Reading a nanobody interface on an Anaerococcus hydrolase

The target is a hydrolase from Anaerococcus, possibly a single domain of the enzyme. Its site is a surface of helices, strands and loops, and the binder is a 126-residue nanobody.

Target sequence: MKYKIIIFDMDGLMLDTEKFYYESWFKFSKDYDFVYSNEKRKLLAGMNGPTIRNIIAKELGSEQKAKELRENLENYRREYFLNFKGDLKKEGLINLLDYLKENEIDAVVASSSSREKISYLLKNQNIDRYFKFVVSGHEVENGKPDPDIFIEALNQAGYKKEEALILEDSYNGYKAAKASGMDYIIIHDSSFEKDFDADCEASNLNEVINIIGE

Starting nanobody: EVQLLESGGGEVQPGGSLRLSCAASGFTFRFFNMSWYRQAPGKQREWVSTISDRGNTNYAESVKGRFTISRDNAKNTLYLQMSSLRAEDTAVYYCAALQYNPPPNPFDLEQPKLYWGQGTLVTVKP

This is the structural model for those sequences.
């Protein structure tokens, strides 16, 4: 098989978390005069926390307001997902993960989220054991749209770029994947209207099985 | 508990060779990806090379063709054969074992993603 490793984004690709993230912005953004919208979502989705905080600080002219907004937002999100009892897994995820396991293809996570958040979401959804390791966007020098997170995942895995496939859903993730020089497939988050075009797309994670199996 | 003990560092002339070793214990060595990192004075720690549990290897561009990573699963030992050494290779070299995912506690923010050795100093004379 061509690919020896699949590098997964988490939010909006594997797990249906981006709808709650989108809605949670409206809970707090008005109190801080931060205007949130689908255009802002395209700009911010897939970025790590520190990068988003810097953007907010520039827009508001206040490091303190940005810190407060992000802390309140992240605390609210953390409480929600730690207590979440439902199924967040995107269509075809388990089928794809089982296929990779059966074919001895490594699966790893490269997510802009903190290591703690990645760990509790994967464990909460009983998919942690599918992944050989994770890379957090908080642990790389430059977050998405810079390719650092994917390059770090590849370096830890010990494979060549041509042996890796990246799966992403966000515009920032797409730009990072393109810049990495690895192959990628974009699966647009079905919870949102499509807001960008990519040169390699699939409708869901089941279609990835057909692509890597050929 | 995971233990990684590097050895084989020392002083060498430019163009010389060294072989680093890393003795591993406290985990099932053959199931882990193993890596070398290095840290030059005043610089951040940088990735050098990884060997996967399946024996696949990858290298930083700065060392390709000069360094060879290998492992002996029977001896639980990781190696780095370094040749054509240059002054810029002077650094403390660290053995690392990739944390087997997932972490044991999702709230343990202090759990490292990699387990580290203490390092061995390699000095390439100017």
């Amino acid at each position: 098989m061509k690919y020896k490793i699949i590098i997964f984004d988490m939010d909006g690709l594997m797990l249906d978390t981006e709808k709650f993230y989108y809605e949670s912005w409206f809970k707090f953004s008005k109190d801080y005069d931060f205007v949130y919208s689908n255009e802002k979502r395209k700009l911010l989705a897939g970025m790590n926390g520190p990068t988003i905080r810097n953007i907010i600080a520039k827009e508001l002219g206040s490091e303190q307001k940005a810190k407060e907004l992000r802390e309140n937002l992240e605390n609210y999100r953390r409480e929600y997902f730690l207590n979440f009892k439902g199924d967040l897994k995107k269509e075809g995820l388990i089928n794809l993960l089982d296929y990779l396991k059966e074919n001895e293809i490594d699966a790893v996570v490269a997510s802009s989220s903190s290591r703690e958040k990645i760990s509790y979401l994967l464990k909460n959804q009983n998919i942690d054991r599918y992944f050989k390791f994770v890379v957090s966007g908080h642990e790389v020098e430059n977050g998405k749209p810079d390719p650092d997170i994917f390059i770090e995942a590849l370096n830890q895995a010990g494979y060549k770029k041509e042996e890796a496939l990246i799966l992403e859903d966000s515009y920032n993730g797409y730009k990072a994947a393109k810049a990495s020089g690895m192959d990628y497939i974009i699966i647009h988050d079905s919870s949102f209207e499509k807001d960008f075009d990519a040169d390699c797309e699939a409708s869901n994670l089941n279609e990835v099985i057909n692509i890597i199996g050929e | 508990e995971v233990q990684l003990l590097e050895s084989g560092g020392g002083e060498v002339q430019p163009g010389g060779s060294l072989r680093l070793s890393c003795a591993a214990s406290g985990f099932t060595f053959r199931f882990f990806n193993m890596s070398w990192y290095r840290q030059a004075p005043g610089k951040q720690r940088e990735w050098v090379s990884t060997i996967s549990d399946r024996g696949n290897t990858n290298y930083a561009e700065s060392v390709k063709g000069r360094f060879t990573i290998s492992r002996d699963n029977a001896k639980n030992t990781l190696y780095l054969q370094m040749s054509s050494l240059r002054a810029e290779d002077t650094a403390v070299y660290y053995c690392a074992a990739l944390q087997y995912n997932p972490p044991p506690n999702p709230f343990d923010l202090e759990q490292p993603k990699l387990y580290w050795g203490q390092g061995t100093l390699v000095t390439v004379k100017p």

All structures and binding effects here are computed predictions, not measurements. Residues are numbered sequentially along each chain, without an antibody numbering scheme.

At the start, the nanobody's CDR2 lies along target residues Asn155 to Tyr159 and reaches the target's Glu104, Asp106 and Lys132. CDR3 covers the area around target Asp128 and Phe133. Every replacement is in the nanobody, and each variant is compared with the working design, the best one so far.

Variant 1. What does Thr50→Ile do in CDR2? Result: a large predicted loss. The threonine hydrogen-bonds to the backbone of target Asn155 and rests against target Gly158, whereas the isoleucine variant cannot be placed reliably on the target. Isoleucine is bulkier and lacks a hydroxyl, and either difference could matter.

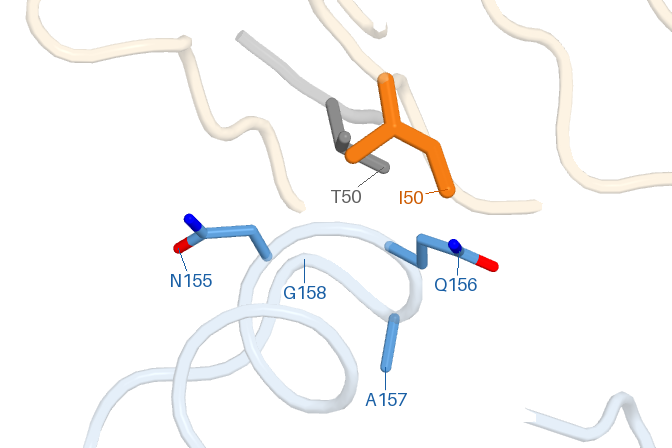
Thr50→Ile beside target Asn155 to Gly158, with the old side chain gray, the new one orange and target residues blue. In every panel, a dashed line is a polar contact in that particular model; some don't hold up in repeat predictions, and the text doesn't count them.

Variant 2. How does Thr50→Ser fare at the same position? Result: it ranks far lower. Serine could in principle keep the bond to target Asn155, yet no dependable binding arrangement emerges. A hydroxyl alone seems insufficient, and threonine's methyl group may orient it or fill space beside target Gly158.

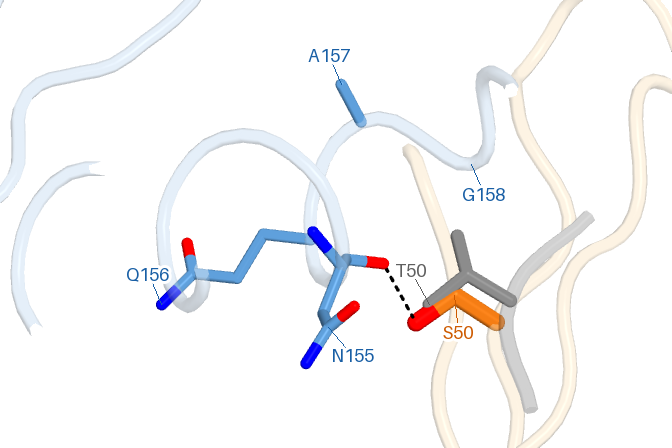
Thr50→Ser with target Asn155, Gln156, Ala157 and Gly158.

Variant 3. What follows from Arg54→Val, also in CDR2? Result: it is expected to reduce affinity sharply. The arginine forms salt bridges with target Glu104 and Asp106 and hydrogen-bonds to the Glu104 backbone, despite the nearby positive charge of target Lys132. With valine the modeled complex is uncertain, plausibly because a short, uncharged side chain cannot engage that acidic patch.

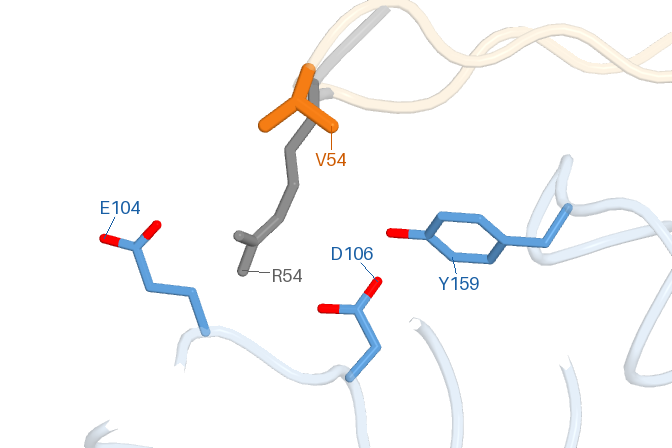
Arg54→Val laid onto the earlier design's pose, near target Glu104, Asp106 and Tyr159.

Variant 4. Does Ser52→Thr in CDR2 change the ranking? Result: it is predicted to be strongly deleterious. The serine only grazes target Ala157, yet adding a methyl group leaves the nanobody without a reliable placement. So light a contact does not explain the loss, though a branch next to the backbone may crowd the loop.

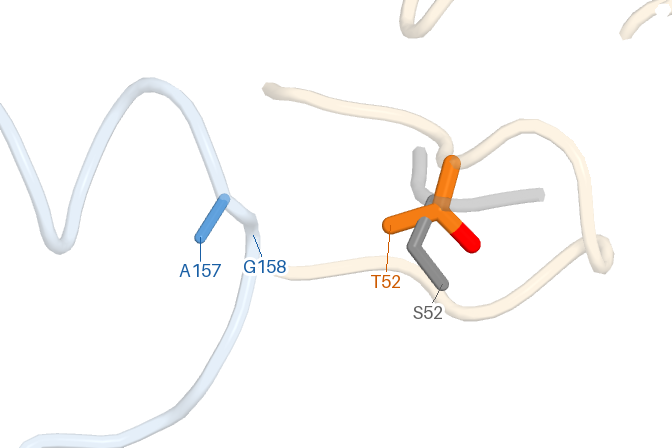
Ser52→Thr beside target Ala157 and Gly158.

Variant 5. And what of Ser52→Ile? Result: this variant ranks far below the working design. Serine's faint contact with target Ala157 gives way to a complex too uncertain to interpret. Isoleucine and threonine differ in polarity but both branch at the beta carbon, which suggests that shape is the difficulty.

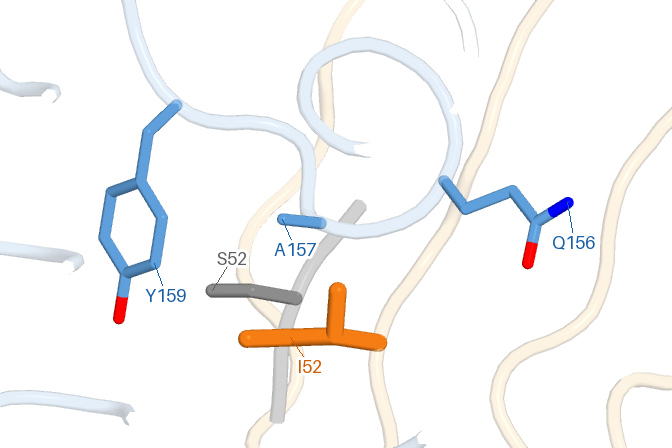
Ser52→Ile with target Gln156, Ala157 and Tyr159.

Variant 6. In CDR3, what is the effect of Tyr100→Gln? Result: it is predicted to be neutral. Both side chains just brush target Lys132, so the aromatic ring appears to contribute little. Nanobody Phe107 gains contact with target Tyr120 without moving the ranking, and the tyrosine stays.

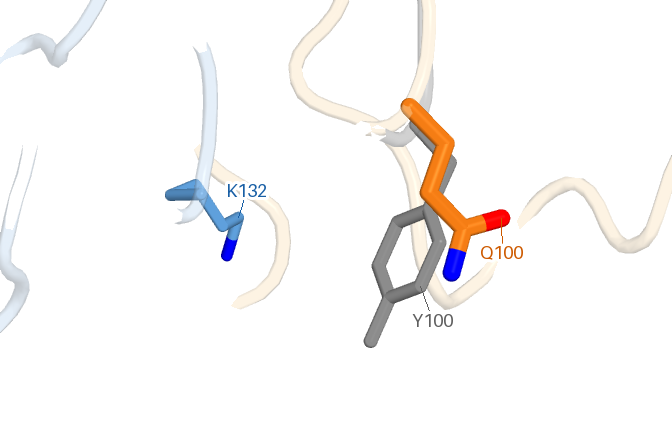
Tyr100→Gln next to target Lys132.

Variant 7. What happens with Pro112→Gln, farther along CDR3? Result: a large predicted gain. Proline makes no lasting contact with the target, whereas glutamine lies against target Arg115, Phe133 and Val134 and hydrogen-bonds to the Val134 backbone. Its reach and amide group probably suit this stretch of strand, and removing proline may also let the loop settle differently. This becomes the working design.

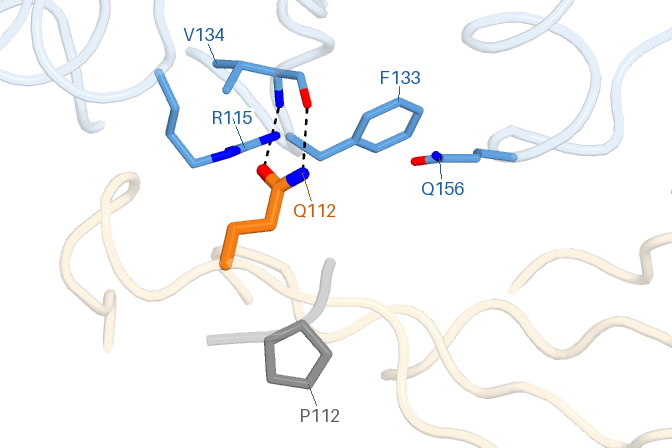
Pro112→Gln, with the old binder laid onto the new pose, among target Arg115, Phe133, Val134 and Gln156.

Variant 8. How does Tyr100→Val compare in this setting? Result: it ranks about the same. The tyrosine now rests against target Lys132, and valine touches both that residue and target Phe133. Elsewhere, nanobody Gln112 gains a hydrogen bond to the target Lys132 backbone, while CDR2 loses polar contacts, including its salt bridge to target Glu104. These shifts may offset each other, and the replacement is not kept.

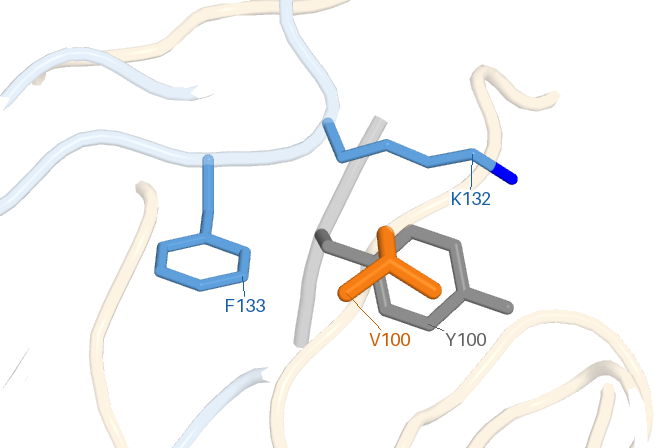
Tyr100→Val beside target Lys132 and Phe133.

Variant 9. Back in CDR2, what does Thr50→Tyr bring? Result: it is predicted to be very harmful. Threonine sits against target Asn155 and Gly158, but the tyrosine variant finds no convincing fit. Tyrosine carries its hydroxyl at the far end of a large ring, probably too far out to serve the same backbone partner.

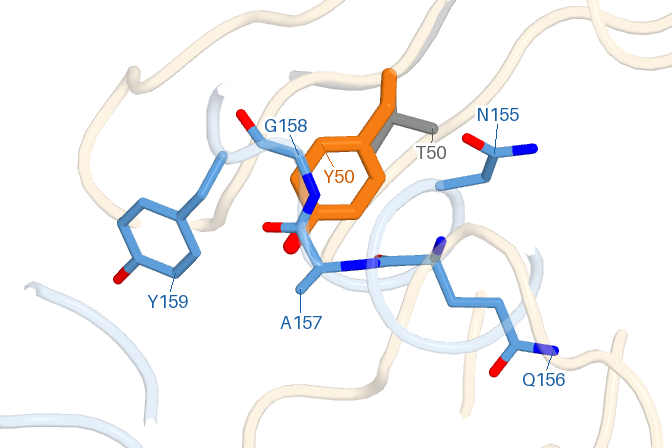
Thr50→Tyr laid onto the earlier design's pose, beside target Asn155 to Tyr159.

Variant 10. What do Asn101→Glu and Glu110→Trp do together in CDR3? Result: the pair ranks far lower. The asparagine hydrogen-bonds to the target Phe131 backbone and pairs main chain to main chain with target Lys132, while glutamate there holds no stable contact. At position 110, tryptophan removes a negative charge from beside target Glu116 and contacts target Ser119, Leu122 and Asp128. Losing the backbone bonds may outweigh this new packing, but neither replacement is tested alone.

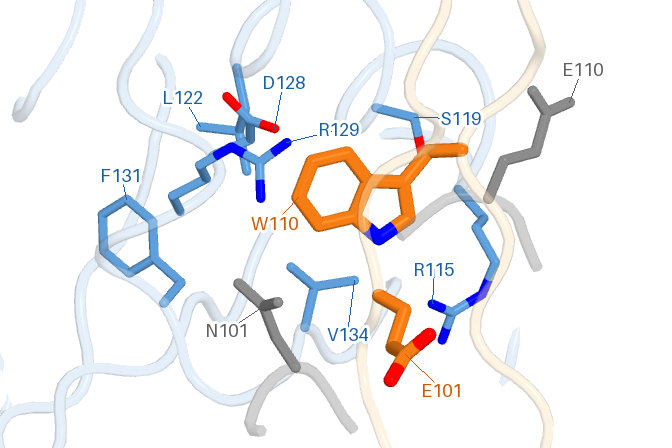
Asn101→Glu and Glu110→Trp among target residues including Ser119, Leu122, Asp128 and Phe131.

Variant 11. Where does Thr50→Arg rank? Result: far lower than the working design. Threonine's contacts with target Asn155 and Gly158 have no counterpart to inspect, because the variant's position on the target is unresolved. A long, charged side chain probably cannot be housed so close to the target's backbone.

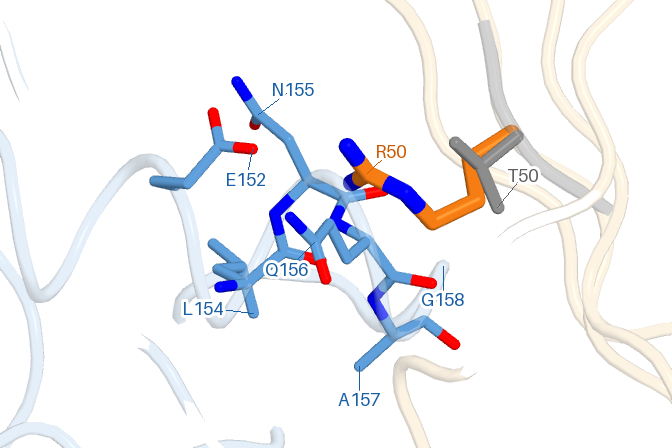
Thr50→Arg laid onto the earlier design's pose, near target Glu152 and Leu154 to Gly158.

Variant 12. What comes of combining Pro102→Thr and Leu109→Phe in CDR3? Result: the pair is expected to enhance affinity. Neither proline nor threonine at 102 steadily touches the target here. The leucine at 109 contacts target Asp128 and Val134, and phenylalanine extends this to target Leu122, Phe131 and Phe133 while keeping a main-chain bond to target Arg115. Nanobody Tyr37 and Leu114 also gain contact with target Gln156, although CDR2 loses polar links to target Lys4, Glu104 and Gly158. Fuller coverage of a largely hydrophobic patch is a plausible explanation, but the replacements are not tested separately. Both enter the working design.

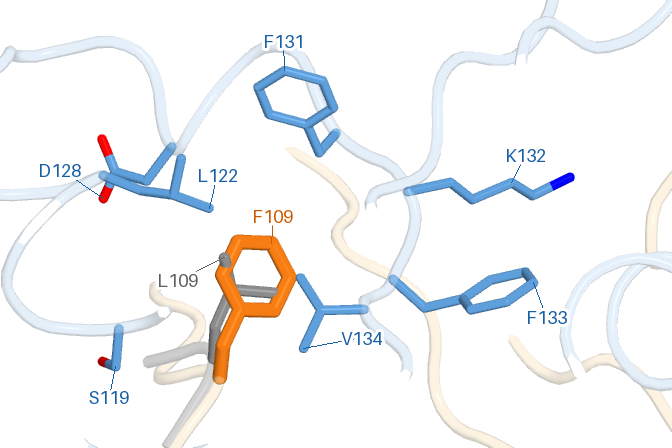
Leu109→Phe among target residues including Leu122, Asp128, Phe131, Phe133 and Val134.

Variant 13. Does Asp53→Tyr in CDR2 make a difference? Result: it is predicted to be harmless, with no gain. The aspartate forms a salt bridge with target Lys132, which tyrosine only skims, and nanobody Tyr100 picks up contact with target Asp106. The bridge therefore seems dispensable in this setting. The working design retains aspartate.

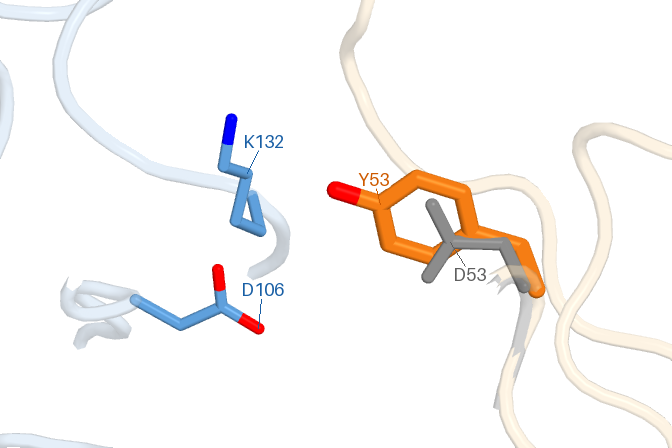
Asp53→Tyr with target Asp106 and Lys132.

Variant 14. How does the design respond to Tyr100→Glu in CDR3? Result: the ranking is essentially unchanged. Like tyrosine, glutamate leans on target Lys132, but it also brings a negative charge near target Asp106. Nanobody Asn56 gains a hydrogen bond to target Tyr159. Position 100 appears to tolerate quite varied chemistry, and tyrosine remains.

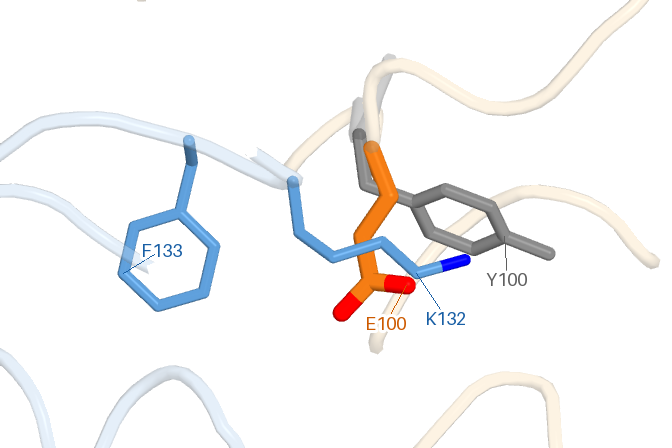
Tyr100→Glu beside target Lys132 and Phe133.

Variant 15. What does Ser52→Asn do in CDR2? Result: it is predicted to be beneficial. Where serine scarcely reaches target Ala157, asparagine hydrogen-bonds to its backbone. Nanobody Arg54 regains its salt bridge to target Glu104, nanobody Thr57 its main-chain bond to target Gly158, and nanobody Asn58 adds a bond to the target Leu154 backbone. Asparagine offers a longer polar reach without the beta branch of threonine or isoleucine, which may help seat the whole loop. It joins the working design.

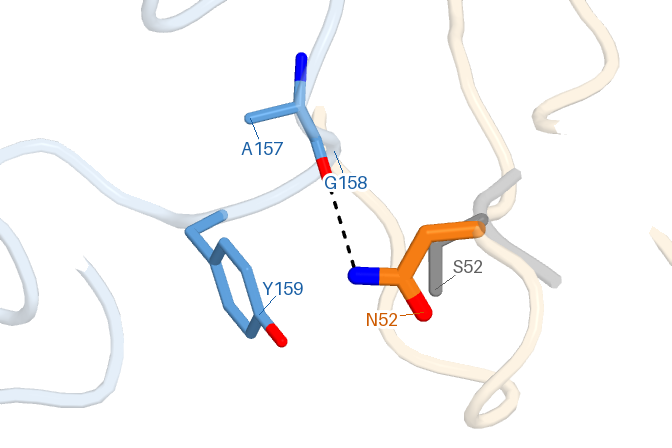
Ser52→Asn with target Ala157, Gly158 and Tyr159.

Variant 16. With that in place, how does Thr50→Lys fare? Result: a large predicted loss. Threonine still meets target Asn155 and Gly158, while the lysine variant yields no trustworthy complex. Lysine can donate hydrogen bonds, but its length and charge probably disrupt a close fit that none of the tested substitutes reproduces.

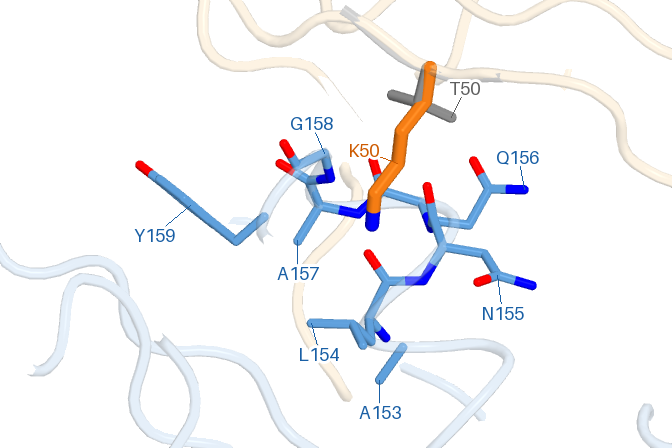
Thr50→Lys laid onto the earlier design's pose, beside target Ala153 to Tyr159.

Variant 17. What happens when Asn52→Tyr in CDR2 accompanies Leu98→Tyr in CDR3? Result: the pair is expected to reduce affinity greatly. Tyrosine at 52 lies against target Ala157 and Gly158 but lacks asparagine's hydrogen bond. The leucine at 98 fits against target Phe133 and Gln156, whereas its replacement only grazes Gln156. The nanobody shifts, gaining some CDR2 contacts, but its Asn33 loses a bond to target Gln156, and its Trp47 and Thr50 lose packing and a hydrogen bond, respectively, at target Asn155. Added bulk may displace it, though neither tyrosine can be singled out, and neither is kept.

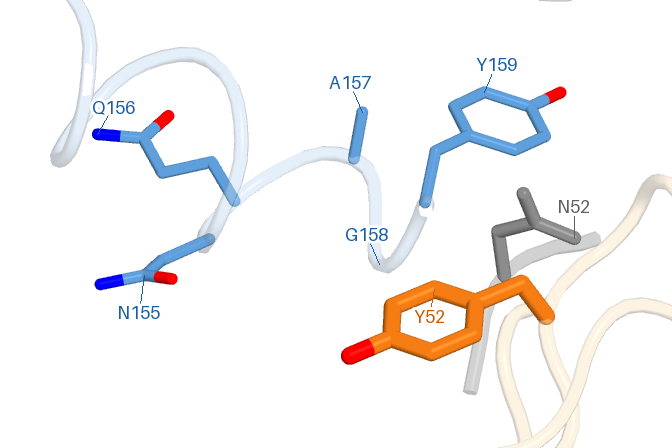
Asn52→Tyr beside target Asn155 to Tyr159.

The best design overall is variant 15, which carries Ser52→Asn, Pro102→Thr, Leu109→Phe and Pro112→Gln. It ranks far higher than the start, and its interface is modeled with confidence.

Final nanobody: EVQLLESGGGEVQPGGSLRLSCAASGFTFRFFNMSWYRQAPGKQREWVSTINDRGNTNYAESVKGRFTISRDNAKNTLYLQMSSLRAEDTAVYYCAALQYNTPPNPFDFEQQKLYWGQGTLVTVKP

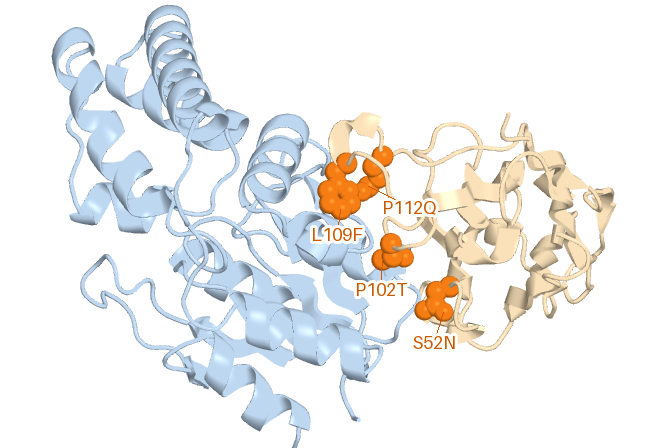
The whole final complex, with the target pale blue, the binder pale orange and side chains that differ from the start as orange spheres.

The predictions favor a binder that hydrogen-bonds to this target's exposed backbone. Along target Leu154 to Tyr159, that means compact polar residues: nanobody Thr50 and Asn52, supported by Asn33, Thr57 and Asn58. Along target Phe131 to Val134, nanobody Asn101 and Gln112 play a similar part, with Gln112 giving the largest predicted gain from a single replacement.

They also favor arginine at nanobody position 54, facing acidic target Glu104 and Asp106. Hydrophobic nanobody Leu98 and Phe109 cover the surface around target Phe133, although the evidence for both, as for Asn101, comes from paired replacements. Nanobody position 100 accepts glutamine, valine or glutamate, and position 53 accepts tyrosine, with no predicted benefit.

In the nanobody, the predictions argue against exchanging Thr50, even for serine, placing a beta-branched residue at 52, or trading Arg54 for valine. They also disfavor Glu101 combined with Trp110, and tyrosines at both 52 and 98. In each of those pairs, new contacts come with lost bonds to the target's backbone, and predicted binding falls sharply.